# Fitting a helical minibinder to a DUF3805 domain

This site on a DUF3805 domain-containing protein from Bacteroidota posed a problem of mixed chemistry. Aromatic and aliphatic side chains from its strands, a loop and a helix lay among charged and amide groups. A binder had to cover the greasy surface without leaving those polar neighbors stripped of water and short of partners.

Target sequence: MEKDNTQRFVSLYGFFAIEYPSHWKQETDESRQYIFSNEAGGSGVARIIVFDNEFLGEDAGVKMLEEVFNQNKEFNPSLLAAGKNRFVHFVKEHDVNSSNFTVYYWATAHSDKVVLITYMIQTSMKGMPMPETEKQQIEAMVASLEFMHDTAKHG

Starting minibinder, 93 residues: MSRKRRLARRLQEIMEELEEGEDEEEGESEEERLLREIARKMKGYSQMQKFFVIKYLVSSDPDSVIERYAFFNENIGEEAADVLELVDALLRA

Folding the sequences together gives this model.
């Protein structure tokens, strides 16, 4: 029985964990964006970004997620369940210096925070085998998202 | 509590006061005056814009906050430019 091997990533301060392909590289940049890419020369880049709203009340995450949905209505966002979470999901195209990029968005809220997962490819590669395989791996990663709330303190 | 976190908390209090129709200046310090001006300009901001300004104020790296929020709204820095100038002035005071 063949299964893709995965490895676990736990964010700074232990807020979330996800599973990602074992042959992918994980980096964290100086802006604390968690970056995932296929070392063997993949088609795109995945990112996880946390928006911390500690000053804006207990329901700040849900309120921010509602704003994400409303501000992106022109991209026909969907509400989808994946694993333990519900996501606002949509796709945007961006023109940058004569290049067009496609970015897939999955956003979910937990307490006063929003977690955004993105997958970015050149639009010319959309529908090709490699980025479709990578997208499926990112969808599995999205479904694996779990929030780590005081689990280590139940001793 | 750091100065930035105190200012952020005070700004939120003032925004709540303005939403209740209370907009009174009482011979306040320059800091308080700037906070009230910021809050007045933020009236009618979306929740996303409010999150953005608060994070900009408390951050040790404000340019990274602009970059981060651009994922949701590439124009968020321009939309808030007048407010961000006041925040910069507040932090210098």
């Amino acid at each position: 029985m063949e299964k893709d091997n995965t490895q676990r990533f736990v964010s700074l301060y232990g807020f979330f964990a996800i599973e990602y392909p074992s042959h992918w590289k994980q980096e964290t940049d100086e802006s604390r964006q968690y970056i995932f890419s296929n070392e063997a020369g993949g088609s795109g880049v995945a990112r996880i970004i946390v928006f911390d709203n500690e000053f804006l009340g207990e329901d700040a995450g849900v309120k921010m997620l509602e704003e994400v949905f409303n501000q992106n209505k022109e991209f026909n966002p969907s509400l989808l369940a994946a694993g333990k979470n519900r996501f606002v999901h949509f796709v945007k195209e961006h023109d940058v210096n004569s290049s067009n990029f496609t970015v897939y968005y999955w956003a979910t809220a937990h307490s006063d925070k929003v977690v955004l997962i993105t997958y970015m490819i050149q639009t010319s590669m959309k529908g090709m085998p490699m980025p479709e395989t990578e997208k499926q791996q990112i969808e599995a990663m999205v479904a694996s998202l779990e929030f780590m709330h005081d689990t280590a303190k139940h001793g | 509590m750091s100065r930035k976190r105190r200012l952020a908390r005070r700004l939120q209090e003032i925004m709540e006061e303005l939403e209740e129709g209370e907009d009174e200046e009482e011979g306040e310090s320059e800091e308080e005056r700037l906070l009230r001006e910021i809050a007045r300009k933020m009236k009618g901001y979306s929740q996303m814009q409010k999150f953005f300004v608060i994070k900009y104020l408390v951050s040790s790296d404000p340019d990274s906050v602009i970059e981060r929020y651009a994922f949701f709204n590439e124009n968020i820095g321009e939309e808030a430019a007048d407010v961000l100038e006041l925040v910069d002035a507040l932090l210098r005071a």

All structures and outcomes described here were computed by a model, and none was tested in the laboratory. In each trial, a script made one or more substitutions in the parent, meaning the best design up to that point.

## Helix 4 and its neighbors

Trial 1 made p.Phe71Gln in binder helix 4, where the phenylalanine had rested on target strand residues Arg47, Ile49 and Leu116. Predicted binding was essentially unchanged, and the starting design remained the parent. The glutamine only grazed the target, including Gln33, Ile49 and Leu116, and binder Gln47 lost its packing on target Glu67. A large hydrophobic ring seemed dispensable at position 71.

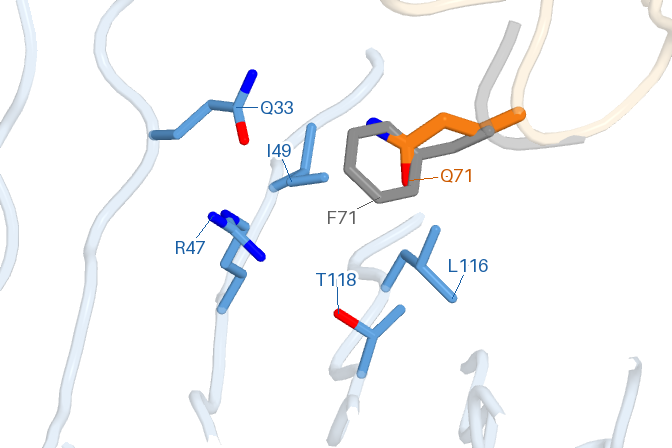
The p.Phe71Gln site, with the old side chain in gray, the new one in orange, and target residues including Gln33, Arg47, Ile49 and Leu116 in blue. The close-ups each come from a single predicted structure, whose polar contacts are dashed; some don't hold up in repeat predictions, and the text doesn't count them.

Trial 2 introduced p.Tyr69Gln on the same helix, replacing a ring that lay against target Phe51 and Met64. The variant was far less likely to bind, by the model, and was dropped. It could not be placed reliably on the target, so its contacts were unknown. Plausibly, a flexible amide was a poor replacement for an aromatic face on this hydrophobic patch.

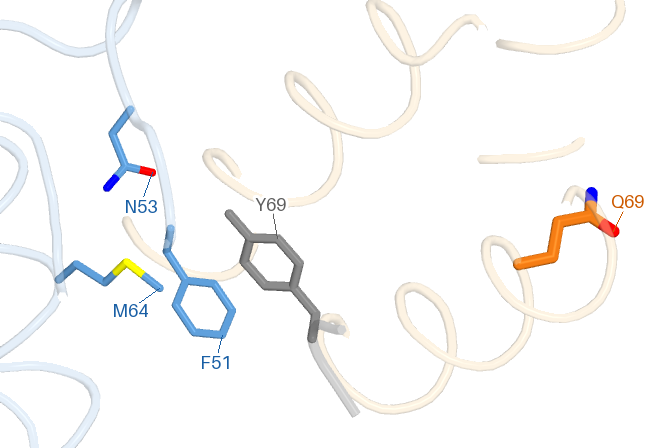
The p.Tyr69Gln variant laid onto the parent's pose, beside target Phe51, Asn53 and Met64.

Trial 3 combined p.Gln47His/p.Arg68Phe. Binder Gln47, in helix 3, had touched target Glu67, while binder Arg68 had hydrogen-bonded to the target backbone at Ser31 and Val50 and leaned on Ile49 and Phe51. The pair was predicted to diminish binding and was not kept. His47 met target Lys63, Phe68 met target Ser31 and Ile49, and binder Met48 gained contact with target Val68. Losing the arginine's hydrogen bonds, which a phenyl ring cannot supply, was a likely cost, although neither substitution was tested alone.

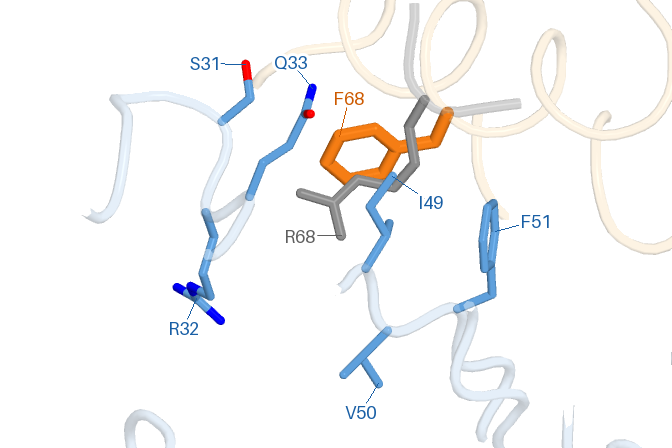
The p.Arg68Phe substitution among target Ser31, Ile49, Val50 and Phe51.

Trial 4 tested p.Gln12Arg/p.Phe71His. Gln12, in binder helix 1, had packed against target Phe55 and hydrogen-bonded to its backbone; binder Phe71 had covered target Arg47, Ile49 and Leu116. This variant was a better predicted binder and became the parent. Arg12 lay against target Leu56, and His71 kept contact with target Ile49 while hydrogen-bonding to Gln33. Binder Glu67 also gained a hydrogen bond to target Ser31. Histidine may have suited this partly polar surface by offering both a ring and a hydrogen-bonding group, but the gain belonged to the pair.

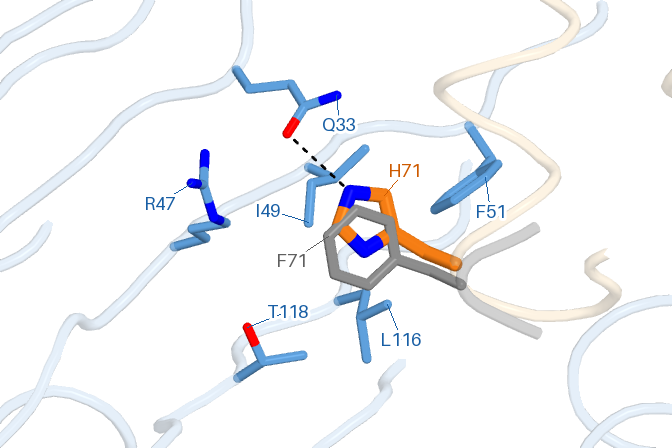
The p.Phe71His substitution near target Gln33, Arg47, Ile49 and Leu116.

## Facing the target's loop and helix

Trial 5 made p.Phe51Ser in binder helix 3. The phenylalanine had touched target Asp52, Asn53, Leu56, Ala60 and Met64, and its backbone had hydrogen-bonded to Asn53. The substitution was predicted to boost binding and was carried forward. Ser51 hydrogen-bonded to target Asn53, while binder Glu67 lost its bond to target Ser31 and binder Phe72 left target Met64. A small polar group perhaps fitted beside the loop's polar residues more comfortably than a bulky ring, however extensive the ring's contacts had looked.

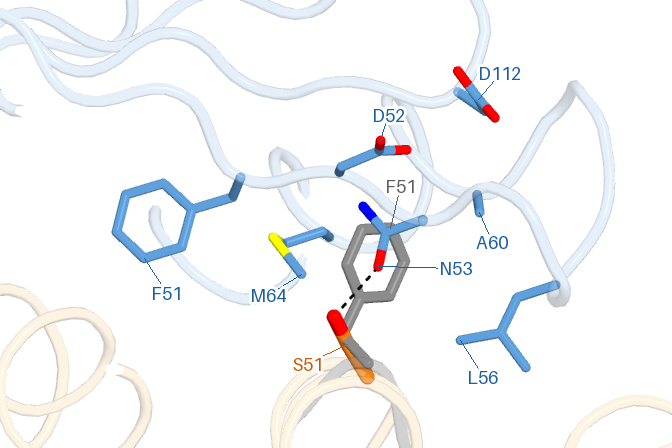
The binder's p.Phe51Ser substitution beside target Asp52, Asn53, Leu56, Ala60 and Met64.

Trial 6 introduced p.Arg12Tyr/p.Ser46Tyr. In this parent, binder Arg12 packed against target Phe55 and hydrogen-bonded to its backbone, and Ser46, in a binder loop, only brushed target Glu67 and Gln71. The variant was predicted to bind much more weakly and was discarded. It sat differently on the target: Tyr46 contacted target Leu56, Met64 and Glu67, hydrogen-bonding to Glu67 and the Met64 backbone, while Tyr12 scarcely reached target Leu56 and Gly57. Accommodating a ring at position 46 may have displaced the binder, though the loss of Arg12 could also have mattered.

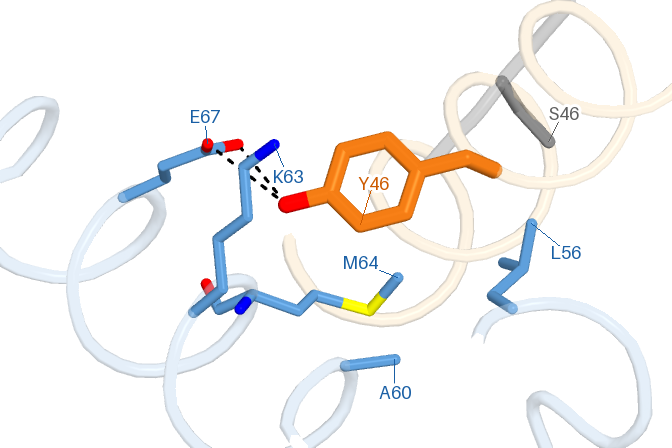
The p.Ser46Tyr site, with the parent laid onto the variant's pose, near target Leu56, Met64 and Glu67.

## Around target Phe51 and Phe55

Trial 7 made p.Tyr69His, at a binder tyrosine that now rested only on target Phe51. Predicted binding stayed about level, and the parent was retained. The histidine preserved that contact. Elsewhere, binder Ser64 and Glu67 engaged target Ser31, but Glu67 also approached the like-charged target Asp29, and binder Arg68 lost its contacts with target Val50 and Phe51. Set beside the earlier glutamine, histidine suggested that a flat ring helped at position 69.

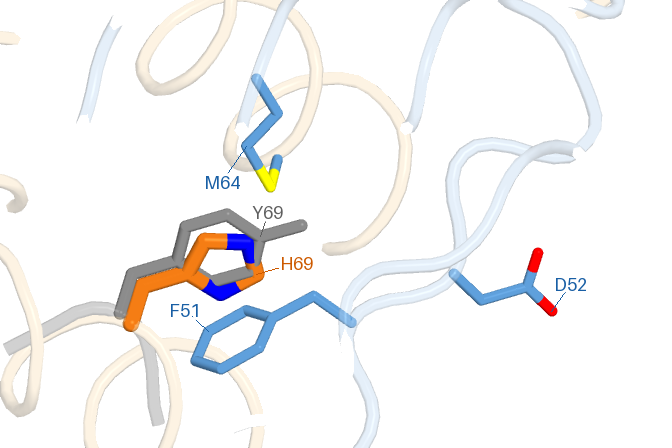
The p.Tyr69His substitution facing target Phe51, Asp52 and Met64.

Trial 8 paired p.Ala8Asn/p.Tyr69Phe, at binder residues that had touched target Phe55 and Phe51, respectively. The combination was computed to be unfavorable and was left behind. Both new side chains kept those partners, but the salt bridge from binder Arg5 to target Glu54 disappeared. The contacts did not settle the cause: a polar amide beside target Phe55 or removal of the tyrosine hydroxyl could each have contributed.

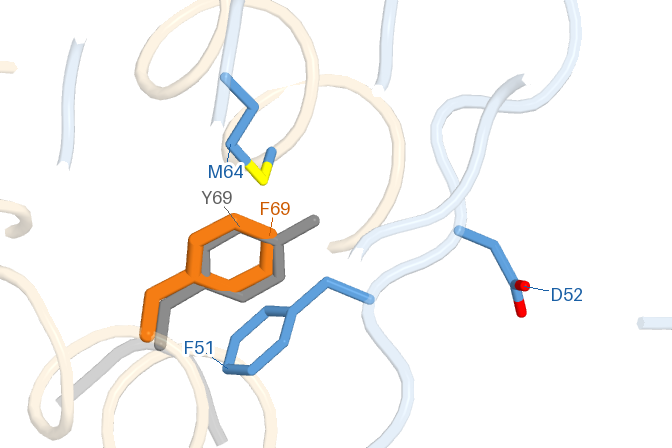
The p.Tyr69Phe substitution next to target Phe51, Asp52 and Met64.

Trial 9 placed p.Ile54Pro in binder helix 3, where the isoleucine had nestled against target Phe55 and Leu56. The result was a far poorer predicted binder, so Ile54 stayed. No dependable pose emerged. Proline lacks the backbone amide hydrogen that a helix uses, so it probably distorted helix 3 as well as removing a hydrophobic contact.

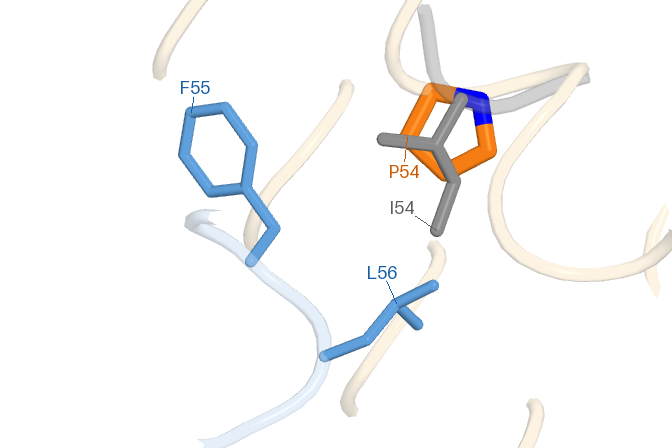
The p.Ile54Pro variant laid onto the parent's pose, with target Phe55 and Leu56.

## The start of helix 3

Trial 10 tested p.Gln47Met/p.Met48Trp. In the parent, binder Gln47 lay against target Lys63 and Met64, binder Met48 touched that same methionine, and both backbones hydrogen-bonded to target Glu67. The variant was predicted to bind more tightly and became the parent.

Both backbone bonds survived. Met47 stretched across target Leu56, Ala60, Lys63 and Glu67. Trp48 reached target Phe51, Met64, Glu67, Val68 and Val114 and hydrogen-bonded to the Met64 backbone. Binder Arg9 and Ser51 gained contacts with target Phe55 and Met64, respectively, while binder Phe72 withdrew from target Phe51, Val114 and Leu116. Together, the substitutions probably filled the hydrophobic space along the target helix more completely, though their separate contributions were unknown.

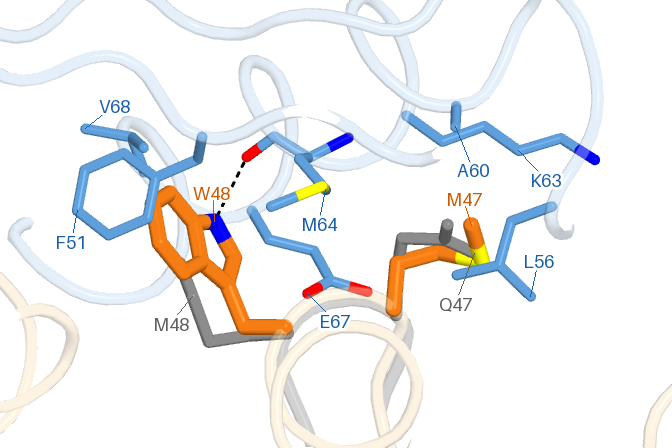
The p.Gln47Met/p.Met48Trp substitutions among target Phe51, Leu56, Ala60, Lys63, Met64, Glu67 and Val68.

Trial 11 made p.Ser46Ile in the adjoining binder loop, where the serine lightly touched target Glu67 and Gln71. This was predicted to diminish binding sharply, and the parent stood. The model gave no trustworthy placement from which to read contacts. A serine just before a helix often caps it, and a larger residue might also crowd the interface. Either explanation would fit both this isoleucine and the earlier tyrosine.

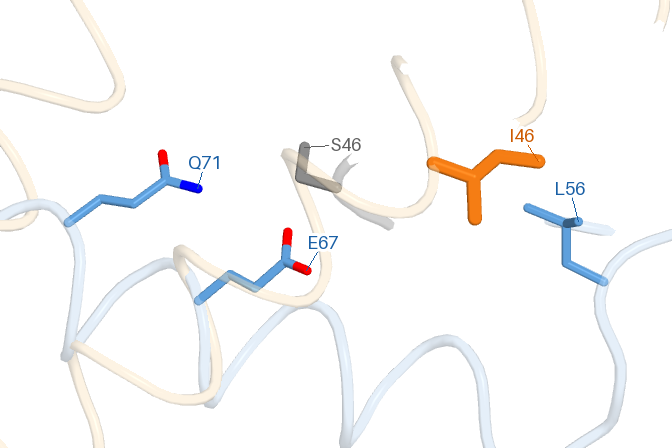
The p.Ser46Ile variant laid onto the parent's pose, near target Leu56, Glu67 and Gln71.

## Helix 1 beside the target's loop

Trial 12 introduced p.Arg9Leu at a binder arginine lying against target Phe55. The change was computed to be roughly neutral and was not adopted. Leucine touched the same ring, suggesting that this contact relied on hydrocarbon surface and had little need of a charge.

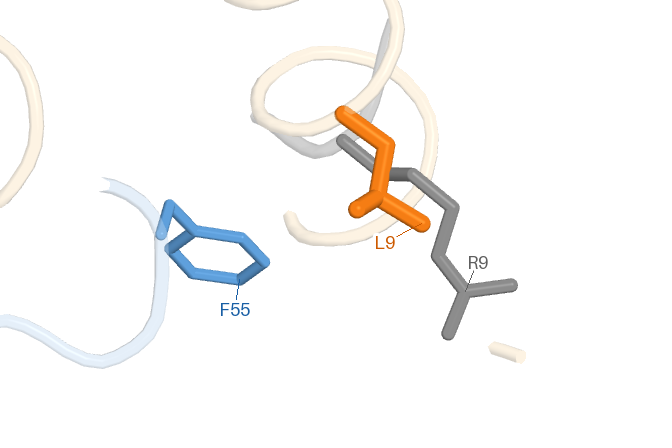
The p.Arg9Leu substitution beside target Phe55.

Trial 13 made p.Arg5Asn one helical turn away, where the arginine had formed a salt bridge with target Glu54 and leaned on Phe55. The variant was about as likely to bind, by the model, and Arg5 was retained. Asparagine kept the ring contact without the salt bridge. That charge pair therefore seemed to add little, perhaps because water competed for it, which also made its loss a doubtful explanation for trial 8.

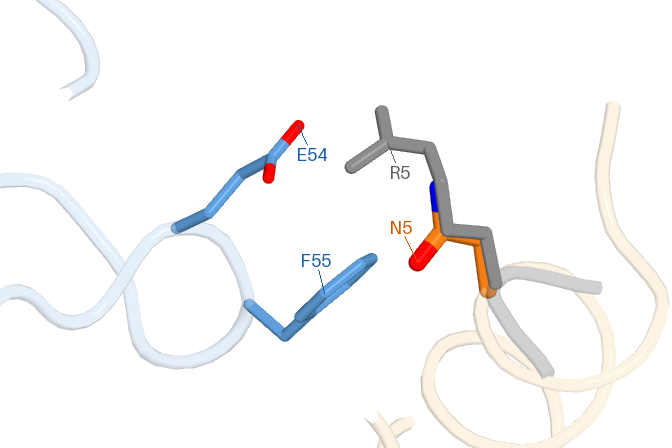
The p.Arg5Asn substitution beside target Glu54 and Phe55.

## Across helices 3 and 4

Trial 14 combined p.Met47Trp/p.Arg68Gly. Binder Met47 had covered target Leu56, Ala60, Lys63 and Glu67; binder Arg68 had bonded to the target backbone at Ser31 and Val50 and touched Ile49 and Phe51. Predicted binding hardly moved, and the parent was unchanged. Trp47 kept the methionine's contacts and added target Met64, whereas Gly68 barely reached the strands. Binder Ser64 gained packing on target Ser31, and binder Glu67 a hydrogen bond to target Gln33. Either these gains offset the missing arginine, or it mattered less than its contacts implied.

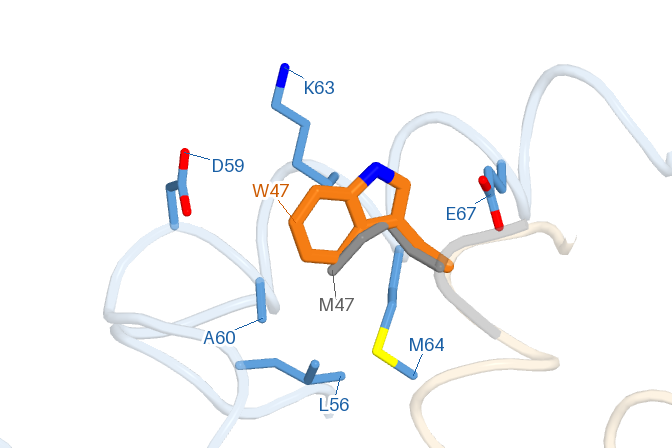
The p.Met47Trp substitution against target Leu56, Ala60, Lys63, Met64 and Glu67.

Trial 15 tested p.Ser51Arg/p.Arg68Phe. Binder Ser51 had hydrogen-bonded to target Asn53 and touched Met64, and binder Arg68 had held the contacts just described. The pair was computed to be strongly unfavorable and was rejected. Arg51 bonded to target Asn53 and the Asp52 backbone and pressed against Phe51, Leu56 and Met64, while Phe68 touched only target Phe51. Binder Tyr69 lost target Phe51, and binder His71 lost target Gln33 and Ile49. Bulk at position 51, the ring at 68, or both may have loosened helix 4 from the strands.

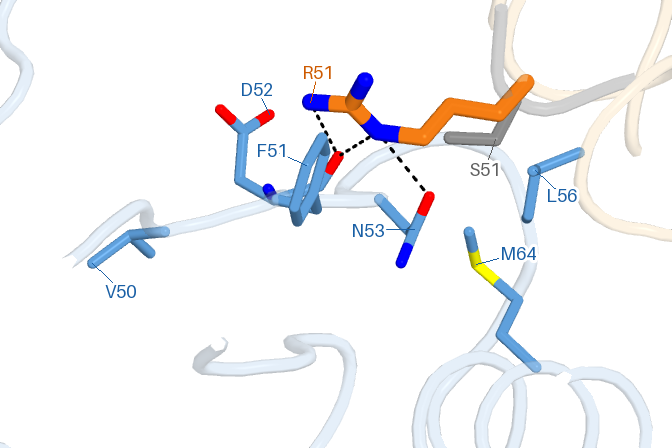
The binder's p.Ser51Arg substitution among target Phe51, Asp52, Asn53, Leu56 and Met64.

Trial 16 made p.Ser51Leu alone, again replacing the serine that met target Asn53 and Met64. The variant was predicted to bind more weakly, so serine stayed. Leucine packed against target Asn53, Leu56 and Met64 without the hydrogen bond. Binder Met47 and Phe72 gained contacts, but binder Arg5 and Arg9 came off target Phe55, and binder Ile54 off target Leu56. The larger side chain probably disturbed the fit against the loop, consistent with the phenylalanine and arginine results at this position.

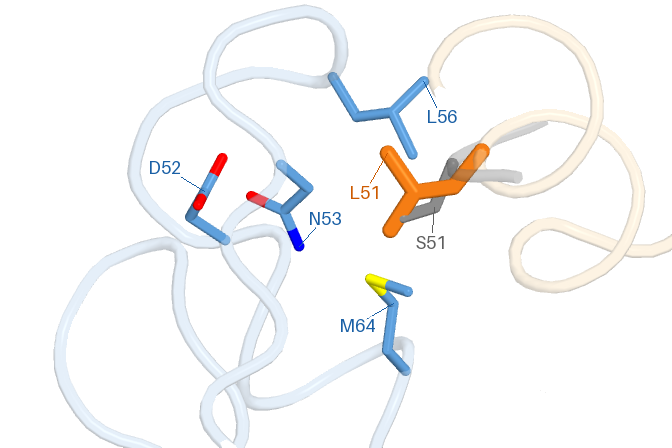
The p.Ser51Leu substitution near target Asp52, Asn53, Leu56 and Met64.

## The interface as a whole

The best design came from trial 10 and carried p.Gln12Arg/p.Gln47Met/p.Met48Trp/p.Phe51Ser/p.Phe71His. It was a far better predicted binder than the starting design, and its interface was modelled with confidence.

Final sequence: MSRKRRLARRLREIMEELEEGEDEEEGESEEERLLREIARKMKGYSMWQKSFVIKYLVSSDPDSVIERYAHFNENIGEEAADVLELVDALLRA

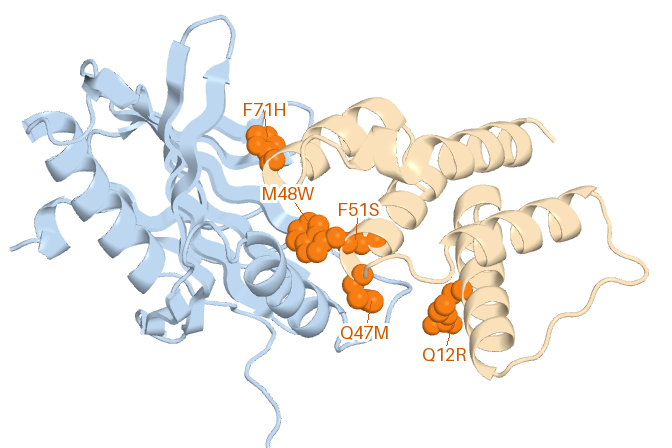
The whole final complex, with the target in pale blue, the binder in pale orange and the side chains that differ from the start as orange spheres.

The predictions favored large hydrophobic side chains at binder positions 47 and 48, methionine and tryptophan together, against the target helix, with their backbones bonded to target Glu67. They favored a small hydrogen-bonding residue at binder position 51 beside target Asn53, and Ile54 against target Phe55 and Leu56. Across the strands, they were compatible with rings bearing polar groups: tyrosine or histidine at binder position 69, and histidine at 71, which arrived together with Arg12. Binder Arg68 supplied hydrogen bonds to the target backbone but was replaceable in one pairing, and positions 5 and 9 could each touch target Phe55 without a charge.

The predictions argued against bulk at binder positions 46 and 51, proline at 54 and glutamine at 69. Phenylalanine at 68 was also suspect, though it was never tested alone. Overall, they favored filling the hydrophobic surface around target Met64 while keeping the side chain that faced target Asn53 small and polar.